# Designing a minibinder against a Bacteroidota polyketide cyclase

A phenylalanine, the second of an adjacent pair on a greasy helix, is the landmark of this site on a polyketide cyclase from Bacteroidota. Leucines, a valine and another phenylalanine follow it along the helix, and a second helix and nearby loops complete the surface. The binder is a 75-residue miniprotein with three helices. All structures here are predicted, and every effect on binding is judged by scoring those models, with nothing measured.

Target sequence: MTSSKKTRNQKRNPEITIAVTINSQIENAFNYIAPINLMHIFRGNAMIPAIIDTSVKQGWNQAGLQRTVYFGDGSTSRETLLTVDSPTSFSYKNEHFTSKILSSLLKRLEGEWLFIDLENGSTKIEWTYRTIPTNFFARLFVKLVLIKAVHAMLRDAMEIIRHDLETGELEAGTTW

Starting binder sequence: SERRREIRREFARLLRQINDAIQKGRSVSALRAALRRFLDDNRDDLSEDERDIARSILDFLAEYEAERRRRERRQ

Predicted complex (target, then binder):
């Protein structure tokens, strides 16, 4: 059996998953999160700039749609919505980064959201970011440095989302 | 090769130190200088792509240090 070889290859690219339980029904969580304004939840940190705008703000609801993401440092990326399976999952990718450091490090980022109905009024959410580095040195920098900043960014975004859903203070204008 | 493996280990060691400094909010200036020396010392054993990554990281660390100093002045 050569399972160790396959396991190493599957874990070669750095990724992170965060998981949270939110006191909200699965359809409510999905319908709020999937079309959420990225500017509301990606507010930046010391290493990663905030998202300040996107080119598509409504109708972000079908696999194959694309939009431009604008960052506070003046750079952009191109986002593609890859899968949408309401209310249990959606996935996306970001590529064509114009930031000098990100374009040097990443061919693309892939994101996936999984929603699991706990059947008690709560939803378990698993949010994964997978990095596709450009080469070995890029992989090391991502694994040892960048992934920590990504984790913090995702944690901060999820806390905003949890607060919104659990208090009912939803962002106005979010549409599916 | 053994030379490439040593280069990999040294690069990883520098990156771990950089991450530690960033997590603790400390200056990365000395580590940026160390990374520059690493690039210079190993230039002929690094591919063009690897050298480009190292230079991009050097630029990033300079920008990070400038932003760190700005945040300190505002406090």
């Amino acid at each position: 059996m050569t399972s160790s070889k396959k396991t190493r290859n599957q874990k070669r690219n750095p990724e992170i998953t965060i998981a949270v339980t939110i006191n909200s029904q699965i359809e409510n969580a999905f319908n709020y999160i999937a079309p959420i304004n990225l500017m509301h939840i990606f507010r930046g940190n010391a290493m990663i700039p905030a998202i300040i705008d996107t080119s598509v703000k409504q109708g972000w609801n079908q696999a194959g749609l694309q939009r431009t993401v604008y960052f506070g440092d003046g750079s952009t990326s191109r986002e593609t919505l890859l899968t949408v399976d309401s209310p249990t999952s959606f996935s996306y990718k970001n590529e064509h980064f114009t930031s000098k450091i990100l374009s040097s490090l990443l061919k693309r980022l892939e994101g996936e959201w999984l929603f699991i109905d706990l059947e008690n009024g709560s939803t378990k959410i698993e949010w994964t970011y997978r990095t596709i580095p450009t080469n070995f040195f890029a992989r090391l920098f991502v694994k040892l440095v960048l992934i920590k900043a990504v984790h913090a960014m995702l944690r901060d975004a999820m806390e905003i989302i949890r607060h919104d859903l659990e208090t009912g203070e939803l962002e106005a204008g979010t549409t599916w | 090769s053994e030379r490439r493996r040593e280069i990999r280990r040294e690069f990883a060691r520098l990156l771990r130190q950089i991450n530690d400094a960033i997590q603790k909010g400390r200056s990365v200036s000395a580590l940026r200088a160390a990374l520059r020396r690493f690039l210079d010392d190993n230039r002929d054993d690094l591919s063009e792509d690897e050298r480009d990554i190292a230079r991009s990281i050097l630029d990033f660390l300079a920008e990070y240090e400038a932003e760190r100093r700005r945040r300190e002045r505002r406090q």

The landmark is the target's Phe137, which the binder meets with Phe11, Phe38, Leu46, Glu50 and Ile53. Binder helix 1 runs along the target's Phe136, Leu140 and Leu144, while binder helix 3 covers Phe141, Ile101 and Ser104. Each variant is made from the best design so far and compared with it.

## 1. Position 19

With tryptophan in place of the binder's Asn19, the variant ranks far worse. Asn19, on helix 1, rests against the target's Leu144 and Val145. Those hydrophobic neighbors might seem to invite a large ring, but the tryptophan variant has no reliably predicted binding arrangement. There may be too little room for it.

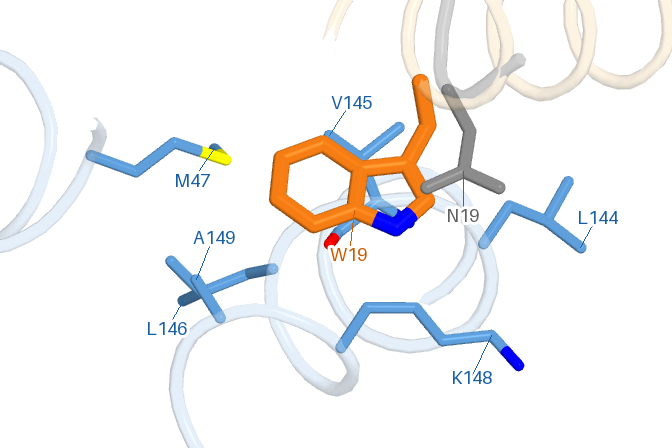
Tryptophan in place of Asn19, overlaid on the starting pose near Leu144, Val145 and Lys148, with the old side chain gray, the new one orange and target residues blue. In every panel, a dashed line is a polar contact in that particular model; the text counts only contacts that most of the models share.

## 2. Position 8

Glutamine in place of Arg8 is predicted to bind much worse. The arginine, early in helix 1, lies against the target's Phe136, and without it the model cannot place the binder with confidence. Arginine's long chain and flat, charged tip both suit an aromatic ring, so the shorter, neutral glutamine plausibly covers it less well.

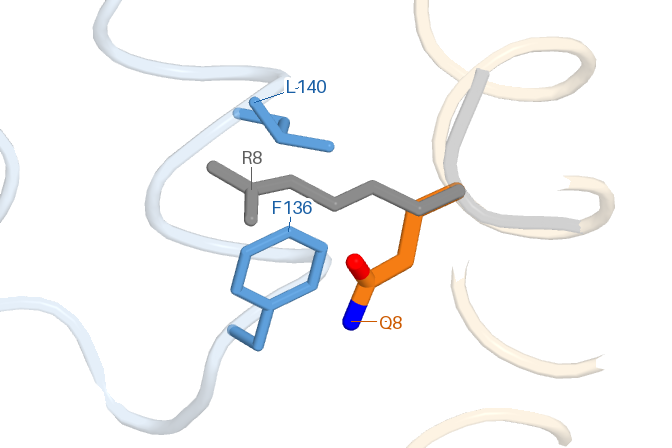
Glutamine in place of Arg8, with the target's Phe136 and Leu140.

## 3. Position 15

Tryptophan in place of Leu15 ranks far lower. This helix 1 leucine nestles among the target's Leu140, Phe141 and Leu144, in the middle of the hydrophobic face. The variant's position on the target is uncertain, which suggests that a rigid double ring cannot fit the space leucine fills.

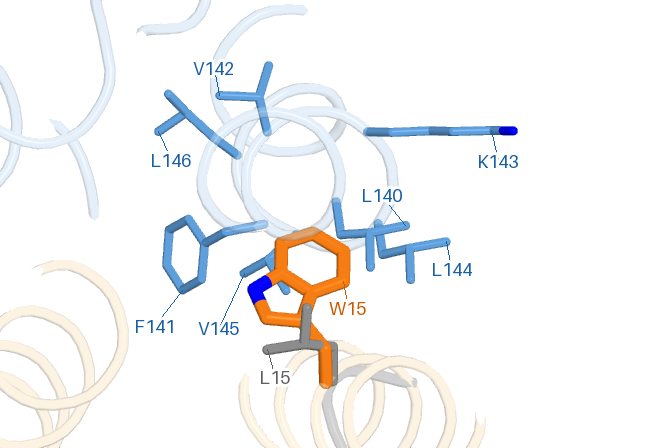
Tryptophan in place of Leu15, overlaid on the starting pose beside Leu140, Phe141 and Leu144.

## 4. Position 56

Alanine in place of Ser56 leaves the ranking essentially unchanged. The serine, on helix 3, forms a hydrogen bond with the target's Ser104, whereas alanine only grazes Ser104 and Ile101. The bond seems to contribute little, as is common when water can satisfy the same groups. The serine stays.

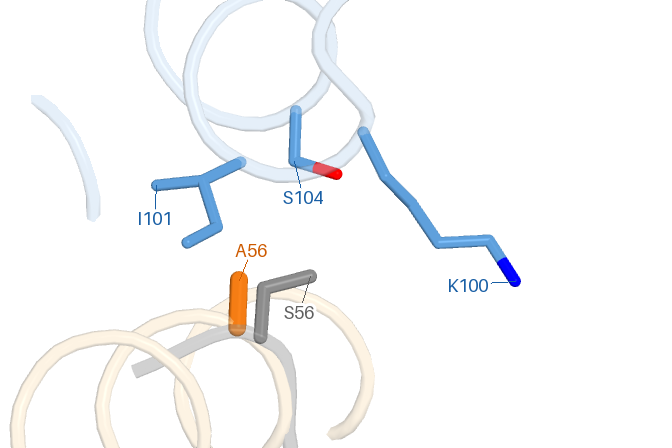
Alanine in place of Ser56, near the target's Ile101 and Ser104.

## 5. Positions 49 and 50

Proline in place of Asp49, together with glycine in place of Glu50, is inferior by the score. Both sit at the start of helix 3. Proline lies more closely against the target's Asn135 than aspartate does, but glycine gives up most of the glutamate's contact with Phe137. The binder's Phe38 also loses touch with that ring. This pair alone cannot tell us which substitution is responsible.

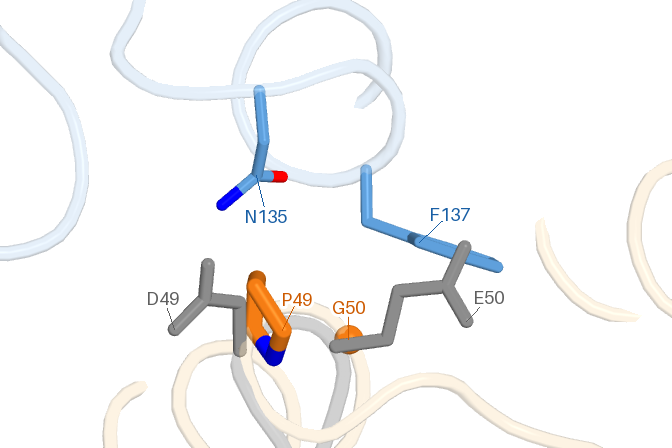
Proline in place of Asp49 and glycine in place of Glu50, with the target's Asn135 and Phe137.

## 6. Position 46

Asparagine in place of Leu46 ranks much worse. From the loop before helix 3, the leucine reaches the target's Phe137. Asparagine is similar in size but polar, and the variant yields no dependable model of the complex. The likely lesson is that this side of the ring needs a hydrophobic partner.

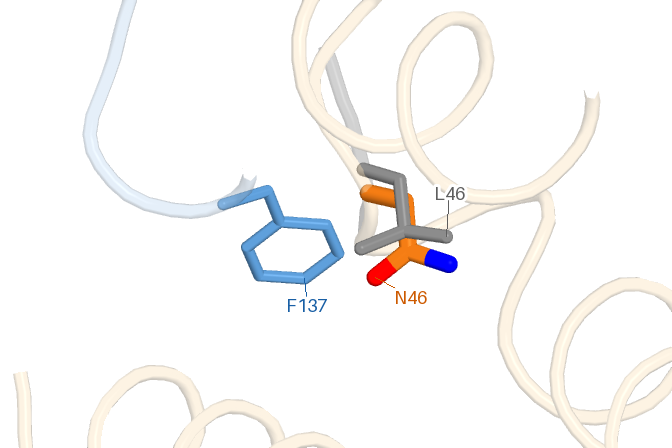
Asparagine in place of Leu46, overlaid on the starting pose beside Phe137.

## 7. Positions 59 and 71

A variant with arginine in place of Asp59 and leucine in place of Arg71 is predicted to bind far worse. On helix 3, Asp59 forms a salt bridge with the target's Lys100, while Arg71 just brushes Asn45 and Ala46. No trustworthy arrangement emerges for the variant. Putting a positive charge opposite a lysine is a reasonable suspect, but the two substitutions are not tested separately.

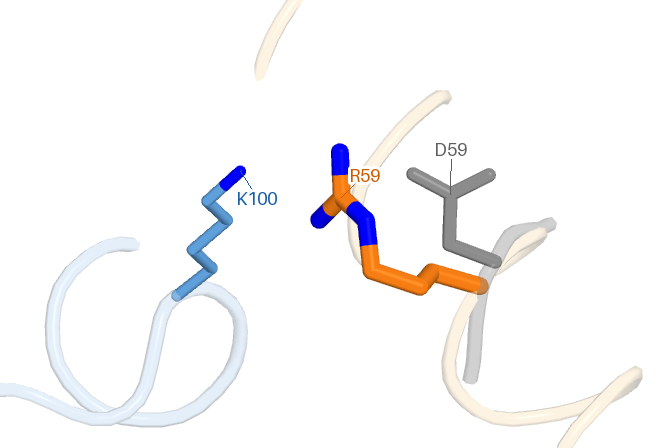
Arginine in place of Asp59, with the target's Lys100.

## 8. Positions 23 and 57

Aspartate in place of Gln23, combined with tryptophan in place of Ile57, ranks far lower. Gln23 on helix 1 hardly reaches the target's Lys148, whereas Ile57 on helix 3 sits against Phe141. Aspartate could in principle attract the lysine, but the binder's placement is too uncertain to show this. Crowding at Phe141 is plausible, though either substitution could be at fault.

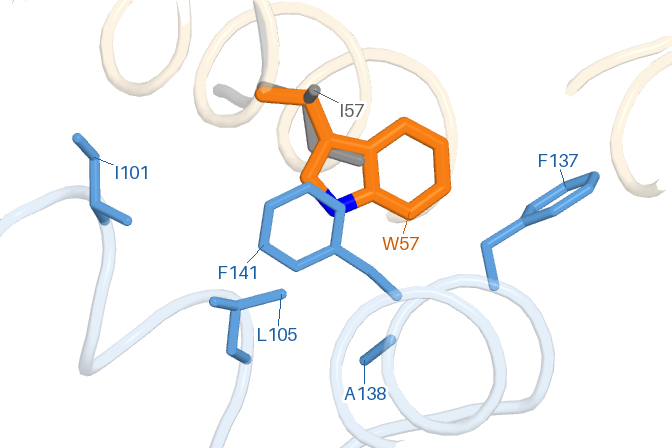
Tryptophan in place of Ile57, with the target's Phe141, Phe137 and Ala138.

## 9. Position 50

Glycine in place of Glu50, on its own, ranks better. Position 50 again keeps only a faint contact with the target's Phe137. Elsewhere, the binder's Asp49 settles against Asn135 and its Tyr64 against Ala46. In exchange, Ile22 leaves Met47, Phe38 leaves Phe137, and Asp59 loses its salt bridge to Lys100.

These mixed shifts do not clearly explain the gain, although removing a negative charge beside an aromatic ring may help. The result does point to proline as the liability in variant 5. The Gly50 variant becomes the best design so far.

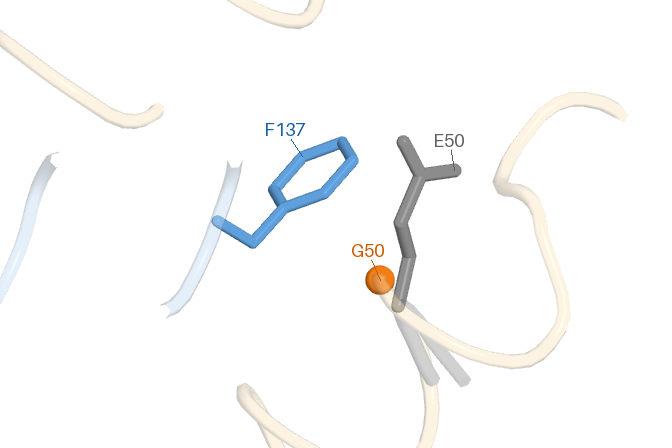
Glycine in place of Glu50, beside the target's Phe137.

## 10. Position 12

Methionine in place of Ala12 is greatly inferior by the score. The alanine, on helix 1, scarcely meets the target's Leu144, while methionine lies against both Leu140 and Leu144. However, the binder's Arg16 loses its contact with Leu144, and Tyr64 comes away from Ala46. The longer side chain may displace its neighbor and shift the binder, so added hydrophobic contact need not be a net gain.

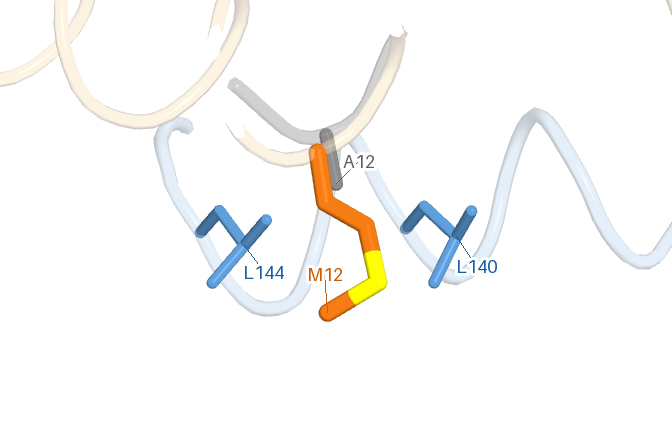
Methionine in place of Ala12, with the target's Leu140 and Leu144.

## 11. Positions 52 and 64

With asparagine in place of Asp52 and tryptophan in place of Tyr64, the design is predicted to bind better. Both positions are on helix 3. Neither residue at 52 makes a lasting contact with the target, and Trp64 touches the target's Ala46 more lightly than tyrosine does. The contacts therefore do not explain the improvement, and neither substitution can take sole credit. Both join Gly50 in the best design so far.

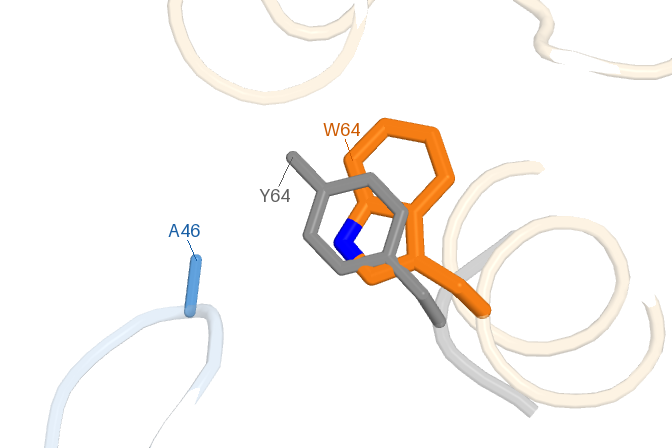
Tryptophan in place of Tyr64, near the target's Ala46.

## 12. Position 15

Tryptophan in place of Leu15, now in the updated design, ranks far worse. As in variant 3, the leucine's fit among the target's Leu140, Phe141 and Leu144 gives way to an unreliable model. The changes on helix 3 apparently do nothing to make room here.

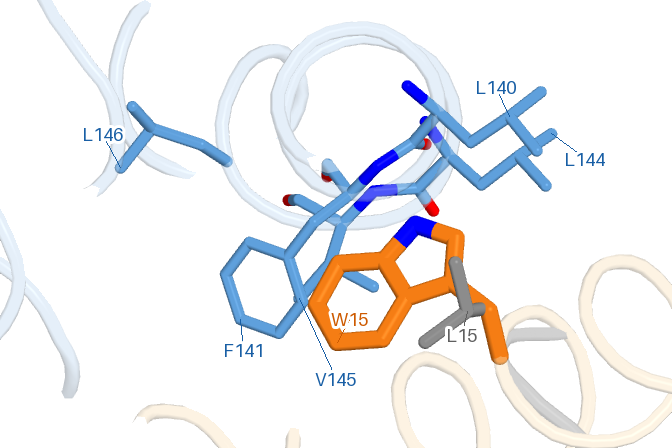
Tryptophan in place of Leu15, overlaid on the earlier design's pose near Leu140, Phe141 and Leu144.

## 13. Position 11

Tryptophan in place of Phe11 is predicted to bind much worse. This helix 1 phenylalanine lies against the target's Phe137 and Leu140. Tryptophan keeps the aromatic character, yet the prediction no longer settles on a convincing complex. Size and shape seem to matter as much as aromaticity.

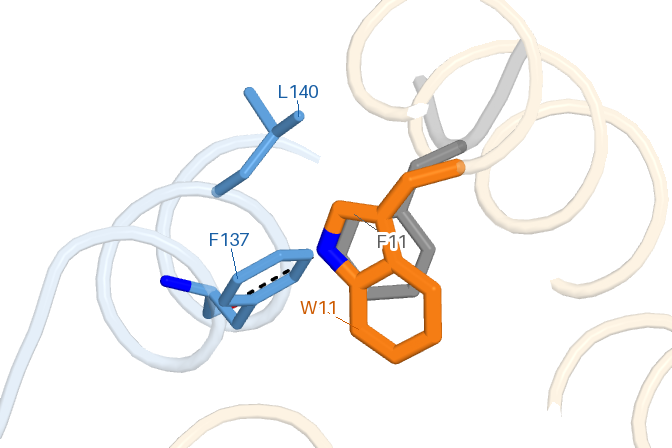
Tryptophan in place of Phe11, with the target's Phe137 and Leu140.

## 14. Positions 19 and 53

Threonine in place of Asn19 and histidine in place of Ile53 together rank far lower. Asn19 borders the target's Leu144 and Val145, and Ile53 on helix 3 fits among Ser104, Phe137 and Ala138. The variant cannot be placed reliably. A polar ring may suit the isoleucine's largely nonpolar niche poorly, and threonine is less comfortable in a helix than many residues, but their effects cannot be separated.

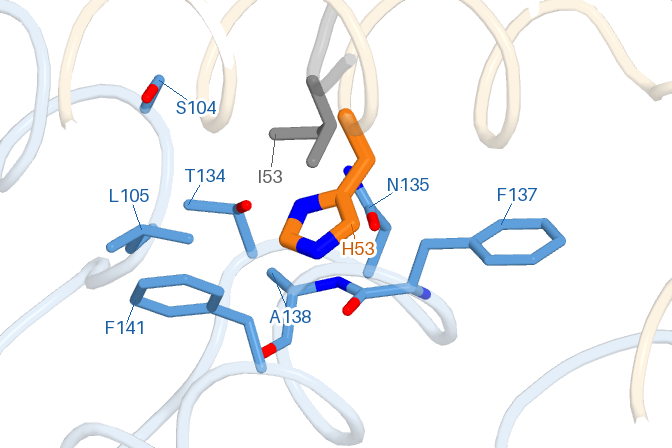
Histidine in place of Ile53, with the target's Ser104, Phe137 and Ala138.

## 15. Position 15

Phenylalanine in place of Leu15 is far inferior by the score. Although smaller than tryptophan, it too leaves the binding arrangement in doubt. Both aromatic replacements fare badly, so the space among the target's Leu140, Phe141 and Leu144 appears to favor a compact, branched side chain over a flat ring.

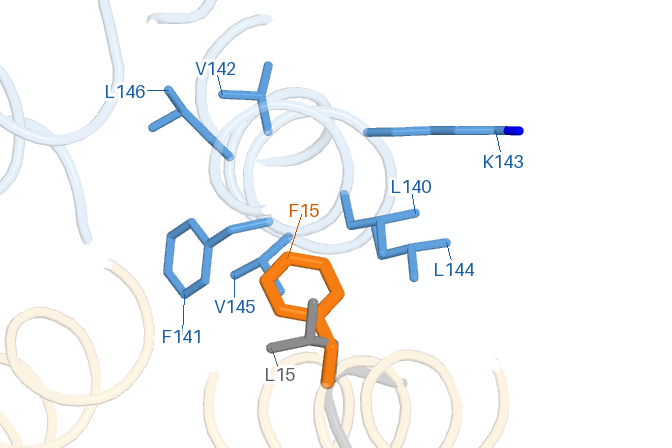
Phenylalanine in place of Leu15, overlaid on the earlier design's pose beside Leu140, Phe141 and Leu144.

## 16. Position 50

Lysine in place of Gly50 ranks higher. Where glycine only skims the target's Phe137, lysine lies against it, and the binder's Phe38 returns to the ring as well. Asp49 trades its packing against Asn135 for a hydrogen bond involving the backbone.

Glutamate also reaches Phe137, yet ranks below glycine, so contact alone is not the explanation. Lysine probably supplies that contact with a more suitable charge, and it favors a helix more than glycine does. Lys50 is carried forward with Asn52 and Trp64.

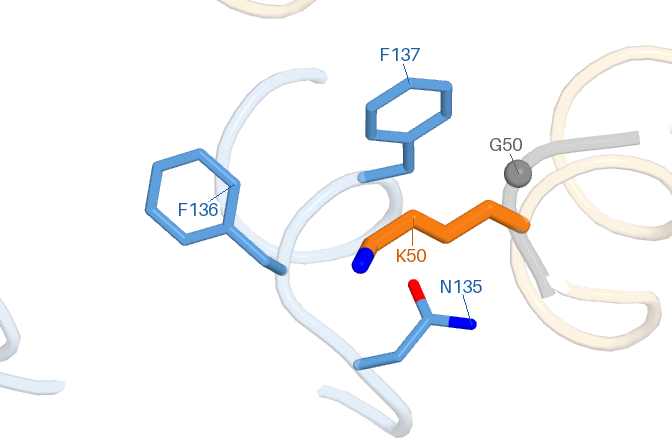
Lysine in place of Gly50, with the target's Asn135 and Phe137.

## 17. Positions 11 and 56

Tryptophan in place of Phe11, paired with alanine in place of Ser56, ranks far worse. Here Trp11 keeps the contacts with the target's Phe137 and Leu140 and adds a hydrogen bond to the backbone of Phe137. Ala56 gives up the bond to Ser104 and rests on Ile101, while Ile53 gains contact with Leu105. Meanwhile, Arg16 leaves Leu144 and Asp49 loses its bond to Asn135.

In earlier designs, Ala56 alone makes little difference and Trp11 alone ranks far lower. The tryptophan is thus the likelier cause, perhaps because its bulk shifts the surrounding interface.

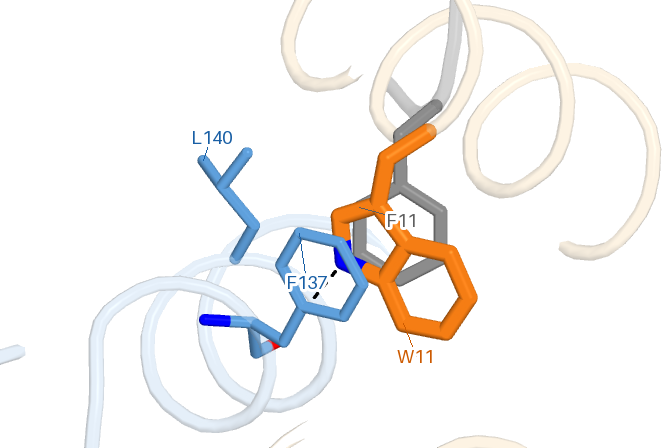
Tryptophan in place of Phe11, beside the target's Phe137 and Leu140.

## What the target wants

The best design overall is variant 16, with lysine in place of Glu50, asparagine in place of Asp52 and tryptophan in place of Tyr64. It ranks far above the starting design, and its interface is predicted with confidence.

Final binder sequence: SERRREIRREFARLLRQINDAIQKGRSVSALRAALRRFLDDNRDDLSEDKRNIARSILDFLAEWEAERRRRERRQ

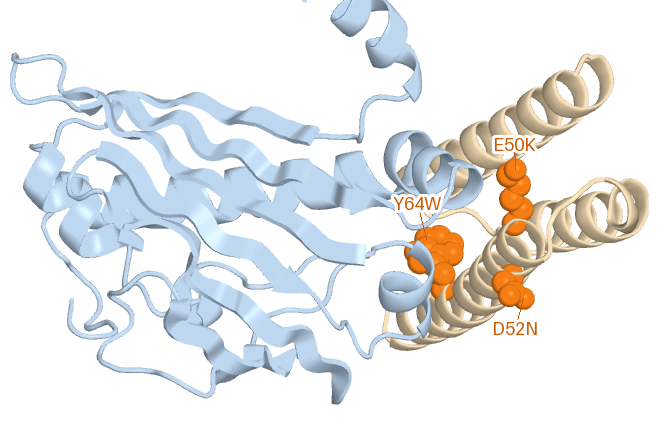
The final complex, with the target pale blue, the binder pale orange and the side chains that differ from the start as orange spheres.

The predictions favor a close-fitting hydrophobic surround for the target's Phe137, built from the binder's Phe11, Phe38, Leu46 and Ile53, with lysine preferred at position 50. On helix 1, they favor arginine at 8 against Phe136, leucine at 15 among Leu140, Phe141 and Leu144, and small alanine at 12, with Arg16 and Asn19 lying on Leu144. The binder's Ile22, Ile57 and Phe60 cover the target's Met47, Phe141 and Ile101, though none is tested alone. Asn52 and Trp64 are favored as a pair, while the hydrogen bond from Ser56 and the salt bridge from Asp59 appear dispensable.

The models argue against extra bulk at binder positions 11, 12, 15 and 19, glutamine at 8, a polar residue such as asparagine at 46, and probably proline at 49. Overall, they favor keeping the size and shape of the central side chains and seeking gains along helix 3 at the rim of the interface.